Refining an antibody Fv against guanylate kinase

The starting design was an antibody Fv resting against helices, strands and a loop of guanylate kinase from an unclassified Undibacterium. All structures and binding effects described here were computed, not measured, and may be mistaken. Residues are numbered sequentially along each chain.

Target: MKRITTLTGPSCAGKSTLENMLAERGCLKGVSTTTRSPRPGEKEGVDYYFVSKSEFKRLATQGAFIEAVPFGEHMYGMSVMEVNRLFAQGDHIVIVCEPVGAAQIRLWVSGQEDIKLTQAFVDNPNSVIAERFLDRVTKEMAEVASKGSSADAYAKVSKTYADRLNIIMTVESHWREKATEYDMYLSRFDAQNCNAAADLLAIGATHA

Starting design: VH: EVQLVESGGGLVQPGGSLRLSCAASGFTISSNDMSWVRQAPGKGLEWVSVISNSGSTNYADSVKGRFTISRHNSKNTLYLQMNSLRAEDTAVYYCARNNYFFDVWGQGTTVTVSS VL: DIVMTQSPSFLSASVGDRVTITCRASQGNDDFFVAWYQQKPGKAPKLLIYADFTLESGVPSRFSGSGSGTEFTLTISSLQPEDFATYYCQQRESGGRSTFGQGTKLEIK

Predicted starting complex, target first:
């Protein structure tokens, strides 16, 4: 039985942790396609498939993506070709996506034979999300400071993180209002329940 | 609830000045790109001006040097100062949030420039 | 500056028809994405589609978009009575400048 598990939820809720735990249990992580340029250390076919905006648009018009969503000036998507490549290697794929992407995957799977879809919403209280976000800010500011950066550099980073926090608290915080659209809702994903959640999702279960 | 409410429109003579206001609720103006877009009677949409989240501004050529976009962050309010008004500035003026695309619009306020 | 030219400027169609509206940019550039807006008389515009083909929340699936090179399209697969409105395309340039197409008025036949 072919399976796709999607992980959706606000930034800093724990999606990457759960994704990695599913990978440890034999789930295959898909490589997304993006229109942004690679960052230092990122590799083609490992971190992303990097394409031009023109190429992405052409592929999308041909129906090449099971989900494709914008983020900033760029597009991110999971290709049909990548899904097929992964299903040649194993039976269970994990995909991290936003609510728009989750809905697109639901529609795509409804047109497919012999694929079971399980969609999990990964959440935490806003206080936990804020704490994890502040830890990220602390690390970034320390890196900026270690480079002997100017007052302008500090101001730019500070503005970026203030804007990110605003998006988390005013946009992403409302995603849980539609959590009933998902097969599993992890309202407090933490160290005590992460293994149980991963075990259930790895076998395609939604409750113990 | 995300909302934009424009005010300050009215009748003004050519060469006159007018200041439009746009009060935002449900989000922070200074964390977003904000624009004014106008629509002359029976005509299409015309972008007028933008203030980015970083505070950078830009203007349509038709209004550059005459119009000034600004914001008051603690009041969560966007402004458009319109000077040296001309008959062709007659339009409904919309306030809009445009983090790359115009996803939130106000109801518009009407400016009429006539002698 | 990029000029966005819509065609047709005016379209008459019946409920149930498939409708395509085209927007053409004056410069060949694959570095930008187009949005589509619907406007009913006396109302503010409403975002329908952004990033060429992504539906805004609450927009019916009969609306779709695509784009390649300088040409962008909005398609309504089966017209409904509430779809009779004016449609605008829009793109954003560097520096935050935006340009709208002149509009396409879609009327009931």
């Amino acid at each position: 039985m072919k399976r796709i598990t999607t992980l959706t939820g606000p930034s800093c809720a724990g999606k990457s942790t759960l994704e990695n735990m599913l990978a440890e249990r034999g789930c295959l992580k898909g490589v997304s396609t993006t229109t942004r340029s690679p960052r230092p250390g990122e590799k083609e076919g490992v971190d992303y498939y990097f394409v031009s905006k023109s190429e992405f648009k052409r592929l999308a018009t041909q129906g090449a993506f099971i989900e494709a969503v914008p983020f900033g000036e760029h597009m991110y998507g999971m290709s049909v070709m990548e899904v097929n490549r992964l299903f040649a290697q194993g039976d269970h794929i994990v995909i991290v996506c936003e609510p728009v992407g989750a809905a697109q995957i639901r529609l795509w799977v409804s047109g497919q034979e012999d694929i079971k879809l399980t969609q999990a919403f990964v959440d935490n209280p806003n206080s936990v999300i804020a704490e994890r976000f502040l830890d990220r800010v602390t690390k970034e500011m320390a890196e900026v400071a270690s480079k002997g950066s100017s007052a302008d550099a500090y101001a730019k980073v500070s503005k970026t993180y203030a804007d990110r926090l605003n998006i988390i608290m005013t946009v992403e915080s409302h995603w849980r209002e539609k959590a009933t659209e998902y097969d599993m809702y992890l309202s407090r994903f933490d160290a005590q329940n992460c293994n149980a959640a991963a075990d259930l999702l790895a076998i395609g279960a939604t409750h113990a | 609830e995300v909302q934009l409410v424009e005010s300050g429109g009215g009748l003004v003579q050519p060469g006159g000045s007018l200041r439009l206001s746009c009060a935002a609720s449900g989000f922070t103006i200074s964390s977003n790109d904000m624009s004014w877009v106008r629509q002359a009677p029976g005509k299409g949409l015309e972008w007028v001006s933008v203030i980015s989240n970083s505070g950078s501004t830009n203007y349509a050529d038709s209004v550059k040097g005459r119009f000034t976009i600004s914001r008051h962050n603690s009041k969560n309010t966007l402004y458009l100062q319109m000077n040296s008004l001309r008959a062709e500035d007659t339009a409904v003026y919309y306030c809009a949030r445009n983090n790359y695309f115009f996803d939130v619009w106000g109801q518009g306020t009407t400016v009429t420039v006539s002698s | 500056d990029i000029v966005m030219t819509q065609s047709p400027s005016f379209l008459s169609a019946s409920v149930g028809d498939r409708v395509t509206i085209t927007c053409r940019a004056s410069q060949g550039n694959d570095d930008f994405f187009v949005a589509w807006y619907q406007q009913k008389p006396g109302k503010a515009p409403k975002l329908l589609i952004y990033a060429d083909f992504t539906l805004e929340s609450g927009v019916p699936s009969r609306f779709s978009g695509s784009g390649s090179g300088t040409e962008f399209t909005l398609t309504i697969s089966s017209l409904q009575p509430e779809d009779f409105a004016t449609y605008y395309c829009q793109q954003r340039e560097s520096g935050g400048r935006s340009t709208f197409g002149q509009g396409t008025k879609l009327e009931i036949k």

The light chain supplied most of the contacts. Its CDR-L1 loop lay along target Lys53, Ser54 and Lys57, and light-chain Asp52 formed a salt bridge with that last lysine. Light-chain Phe33, Tyr50, Ala51 and Phe53 covered a nonpolar patch made of target Phe56, Ala60, Pro70 and Met75. The heavy chain met target Lys159, Asp163 and Asn166 through CDR-H1 and CDR-H2, while heavy-chain Tyr100 leaned on target Glu73.

The first trial put aspartate in place of heavy-chain Ser54 (CDR-H2) and valine in place of light-chain Thr54 (CDR-L2). Predicted affinity rose, and this design became the current lead. Both positions only grazed the target, before and after. The aspartate may have complemented the charge of target Lys159, and the valine may have suited nonpolar target Ala68, Pro70, Met75 and Val100, but neither was tested alone. Elsewhere, heavy-chain Asn53 gained a hydrogen bond to target Lys159, and light-chain Asp31 a salt bridge to target Lys53.

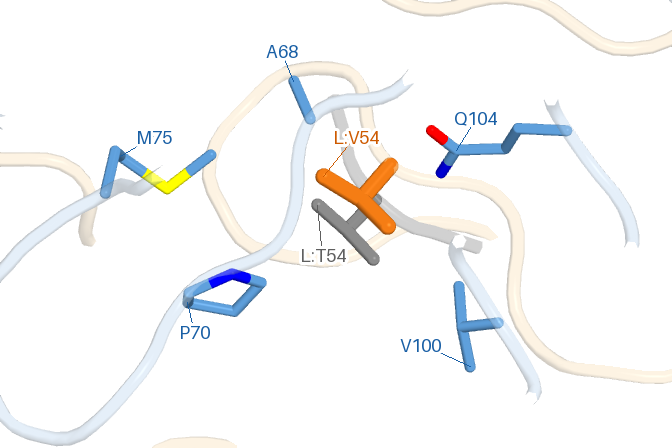
Valine (orange) in place of light-chain Thr54 (gray), with target Ala68, Pro70, Met75, Val100 and Gln104 in blue. Each close-up shows one of several predicted models, with close polar atoms joined by dashes; the description keeps to bonds found in a majority of the models.

With arginine in place of heavy-chain Asn53 (CDR-H2), the modelled interaction got weaker. The asparagine had hydrogen-bonded to target Lys159, whereas the arginine found no lasting partner. A long, positive side chain was probably a poor neighbour for that lysine.

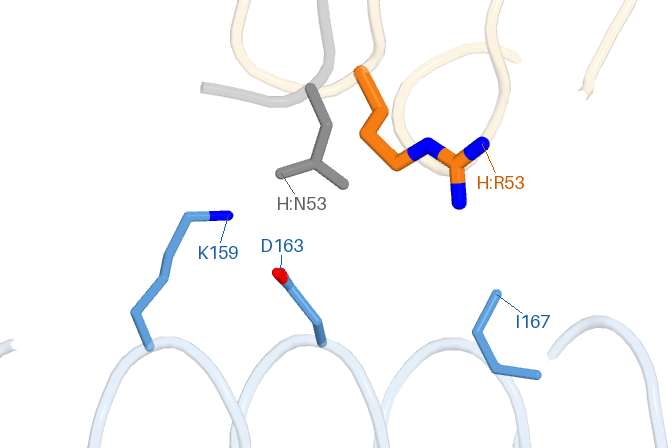
Arginine in place of heavy-chain Asn53, with target Lys159, Asp163 and Ile167.

The third trial, tryptophan in place of light-chain Phe53 (CDR-L2), came out behind in the prediction. Phenylalanine had nestled against target Phe56, Ala60, Ala68 and Met75. Tryptophan kept all but Ala68, and light-chain Asp31 lost its salt bridge. The larger ring may have fitted the patch less closely and shifted the adjacent loop.

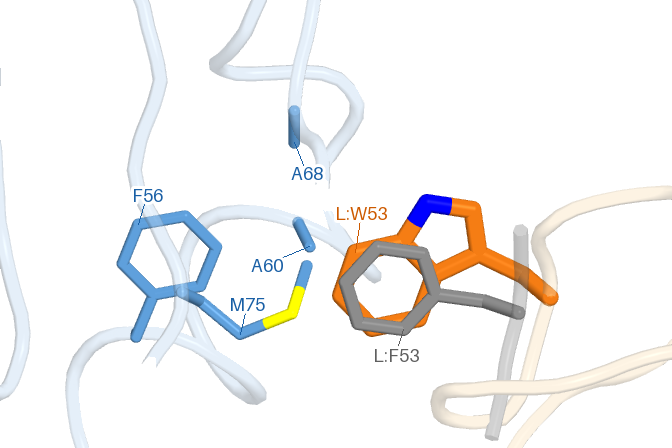
Tryptophan in place of light-chain Phe53, with target Phe56, Ala60, Ala68 and Met75.

Lysine in place of heavy-chain Tyr100 (CDR-H3) left predicted affinity about the same and was not kept. Contact with target Gly72 gave way to a salt bridge with target Glu73. Meanwhile, heavy-chain Asn53 lost its hydrogen bond and light-chain Ala51 came off target Met75, which may have offset the new charge pair.

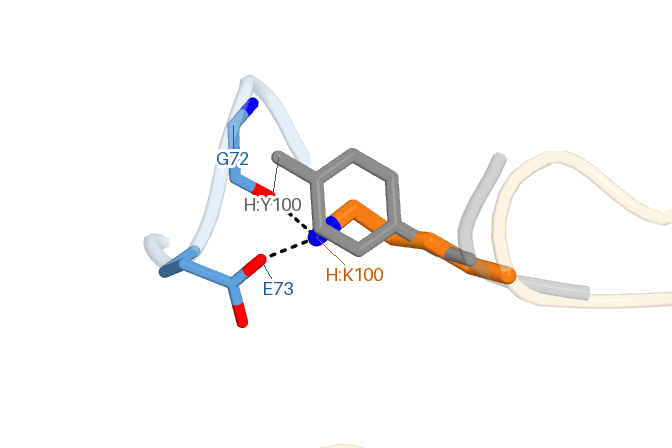
Lysine in place of heavy-chain Tyr100, with target Gly72 and Glu73.

Next came threonine in place of light-chain Phe53, and predicted affinity fell sharply. The variant could not be placed reliably on the target, so its contacts were unknown. A small, polar side chain presumably could not cover the nonpolar surface that the phenyl ring had buried.

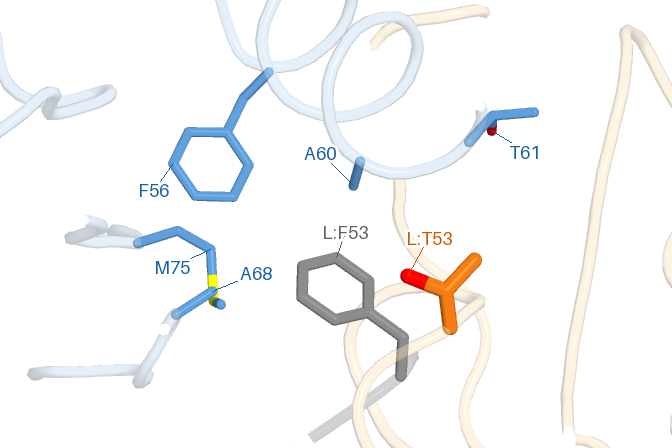
Threonine in place of light-chain Phe53, with target Phe56, Ala60, Thr61, Ala68 and Met75.

The sixth trial combined lysine in place of heavy-chain Asn53 with serine in place of light-chain Asp30 (CDR-L1). This variant was expected to be a much weaker binder. In the current lead, the asparagine had bonded to target Lys159, and the aspartate had made a backbone hydrogen bond with target Lys57. No dependable arrangement emerged for the variant. Both substitutions made the binder more positive near target lysines, a plausible cost, but their effects could not be separated.

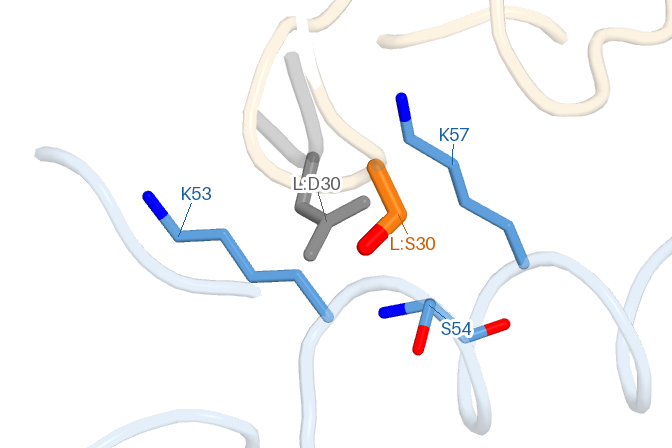
Serine in place of light-chain Asp30, with target Lys53, Ser54 and Lys57.

Tyrosine in place of heavy-chain Ser31 (CDR-H1), together with tryptophan in place of light-chain Asn29 (CDR-L1), made the modelled interaction much weaker. The tyrosine lay against target Asp163 and Asn166 but lacked the serine's hydrogen bond to the latter, and heavy-chain Asn53 lost its bond too. The tryptophan, like the asparagine before it, only brushed target Lys57. Added bulk at either site may have been costly, though these modest contact changes did not explain so large a drop.

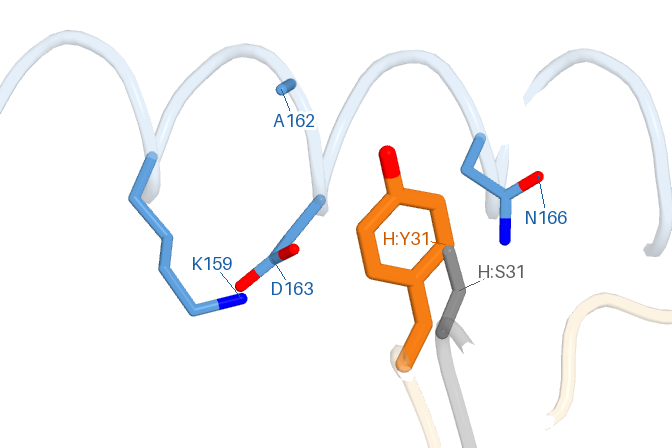
Tyrosine in place of heavy-chain Ser31, with target Lys159, Ala162, Asp163 and Asn166.

Asparagine in place of heavy-chain Tyr100 came out roughly level in the prediction, so the tyrosine stayed. Packing against target Gly72 was exchanged for a hydrogen bond to its backbone, and the CDR-L1 contacts rearranged. Taken with the earlier lysine, this suggested that the target loop accepted quite different partners.

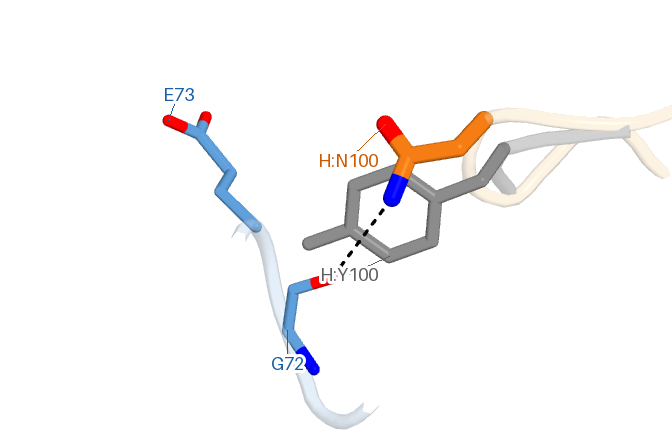
Asparagine in place of heavy-chain Tyr100, with target Gly72 and Glu73.

The ninth trial introduced valine in place of heavy-chain Thr28 (CDR-H1) and lysine in place of light-chain Phe53. Predicted affinity fell steeply, and the binder's position became uncertain. The threonine had only skimmed target Asn166 and Thr170, while the phenylalanine had sat on the nonpolar patch. Putting a charge on that patch was the likelier cause, although the valine could have contributed.

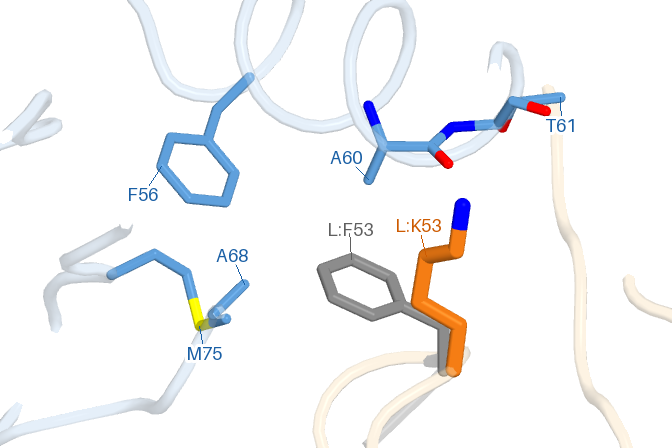
Lysine in place of light-chain Phe53, with the variant overlaid on the earlier design's pose beside target Phe56, Ala60, Ala68 and Met75.

With valine in place of heavy-chain Ser31 and glutamine in place of light-chain Phe32 (CDR-L1), the modelled interaction got stronger, and both entered the current lead. The valine gave up the serine's hydrogen bond and rested against target Asp163 and Asn166, as tyrosine had, but with less bulk. The phenylalanine had contacted target Lys53, Phe56, Lys57 and Met75, whereas the glutamine made only a backbone hydrogen bond with target Lys57. However, light-chain Phe33 now settled against both lysines, and light-chain Asp31 traded its salt bridge for packing against target Lys53. Either the compact valine or a better-seated CDR-L1 could have produced the gain.

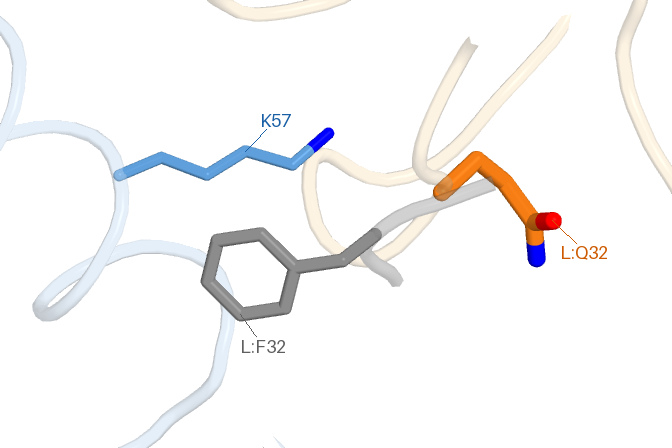
Glutamine in place of light-chain Phe32, with the old binder overlaid on the new pose beside target Lys57.

Glycine in place of light-chain Asp31 (CDR-L1), paired with asparagine in place of light-chain Phe53, came out far behind in the prediction and gave no trustworthy complex. The aspartate had lain against target Lys53, and glycine may have loosened the loop. The asparagine again offered a polar group to the patch around target Phe56 and Met75. This fitted the earlier losses at that position without isolating the cause.

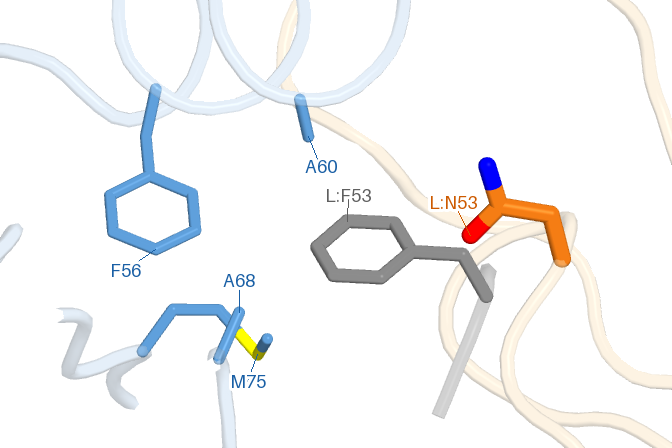
Asparagine in place of light-chain Phe53, with target Phe56, Ala60, Ala68 and Met75.

The twelfth trial put tyrosine in place of light-chain Phe33 (CDR-L1), and the result was expected to be a far weaker binder. The phenyl ring had fitted against target Lys53, Lys57 and Met75, but the variant had no well-defined placement. Since only a hydroxyl had been added, the site may have lacked either room or a hydrogen-bond partner for it.

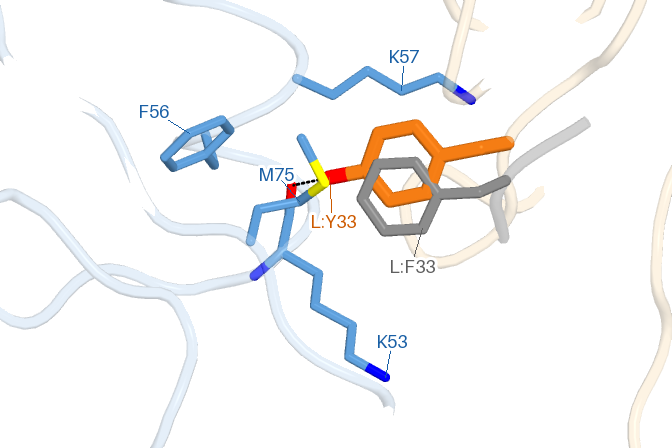
Tyrosine in place of light-chain Phe33, with target Lys53, Phe56, Lys57 and Met75.

Tyrosine in place of heavy-chain Phe101 (CDR-H3) came out ahead in the prediction and joined the current lead. Neither residue made persistent contact with the target, so direct contacts did not explain the gain. Neighbouring heavy-chain Tyr100 returned to target Gly72, suggesting an effect on the loop's position. Heavy-chain Asn53 lost its hydrogen bond to target Lys159, which therefore appeared dispensable.

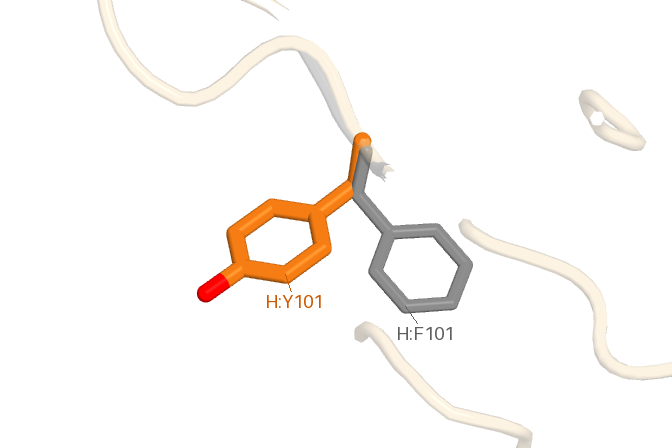
Tyrosine in place of heavy-chain Phe101, with no target residue near enough to be drawn.

When asparagine was put in place of both light-chain Asp30 and light-chain Asp52 (CDR-L2), predicted affinity fell a long way. The first aspartate had touched target Ser54, and the second had formed the salt bridge with target Lys57. The variant's contacts could not be established. Asparagine keeps roughly the shape of aspartate, so lost negative charge at one or both sites was the likely cause.

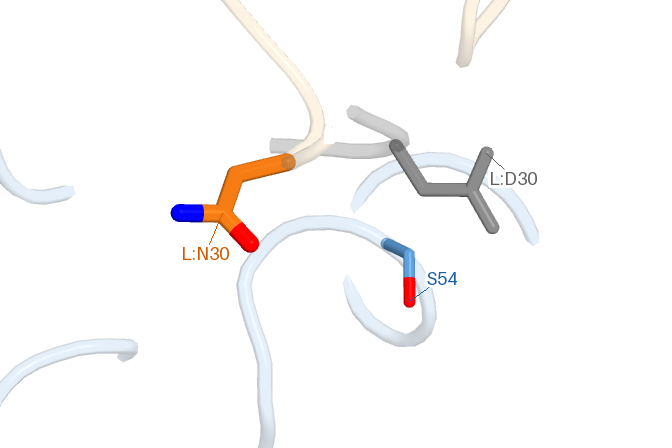
Asparagine in place of light-chain Asp30, with the variant overlaid on the earlier design's pose beside target Ser54.

Proline in place of heavy-chain Gly26 (CDR-H1), with phenylalanine in place of light-chain Tyr50 (framework), weakened the modelled interaction. Glycine had lightly touched target Thr170, and proline also brushed target His174. Both aromatic rings rested on target Pro70. The contacts gave no clear explanation, although a constrained backbone or the missing hydroxyl might have mattered.

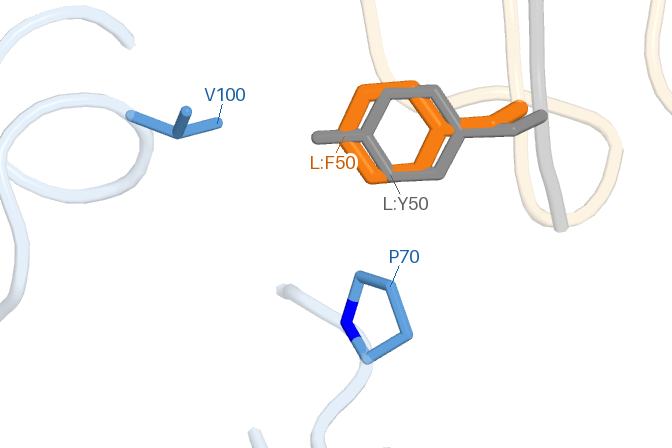
Phenylalanine in place of light-chain Tyr50, with target Pro70 and Val100.

The best design overall came from the thirteenth trial and carried the new heavy-chain Val31, Asp54 and Tyr101 and light-chain Gln32 and Val54. It was expected to be a much stronger binder than the starting design, with moderate confidence in its predicted interface.

Final design: VH: EVQLVESGGGLVQPGGSLRLSCAASGFTISVNDMSWVRQAPGKGLEWVSVISNDGSTNYADSVKGRFTISRHNSKNTLYLQMNSLRAEDTAVYYCARNNYYFDVWGQGTTVTVSS VL: DIVMTQSPSFLSASVGDRVTITCRASQGNDDQFVAWYQQKPGKAPKLLIYADFVLESGVPSRFSGSGSGTEFTLTISSLQPEDFATYYCQQRESGGRSTFGQGTKLEIK

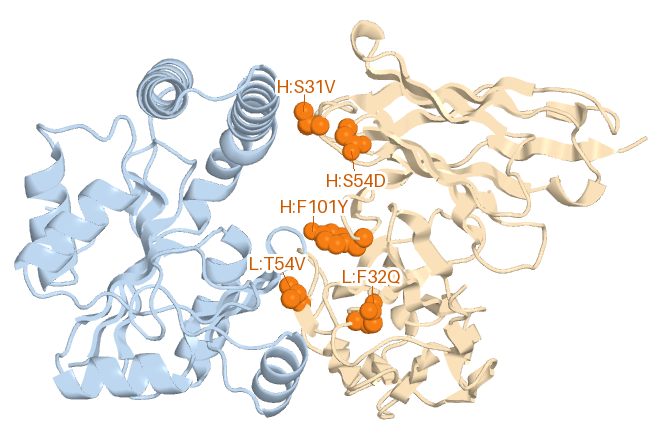
The final complex, with the target in pale blue, the binder in pale orange and side chains that differ from the start as orange spheres.

For this target, the predictions favored a nonpolar centre with acidic residues beside it. Light-chain Phe53 and Phe33 carried that centre around target Met75, supported by light-chain Tyr50 and Ala51 on target Pro70. Plain phenyl rings fared best: larger or polar replacements for light-chain Phe53, and an added hydroxyl on light-chain Phe33, were changes to avoid. The predictions also favored keeping light-chain Asp30 and Asp52, tested as a pair, near target Ser54 and Lys57, and keeping positive side chains away from target Lys159. The leading designs held a compact residue at heavy-chain position 31, against target Asp163 and Asn166. Heavy-chain position 100 accepted aromatic, basic or neutral polar side chains, while position 101 beside it preferred tyrosine to phenylalanine, apparently through an indirect effect.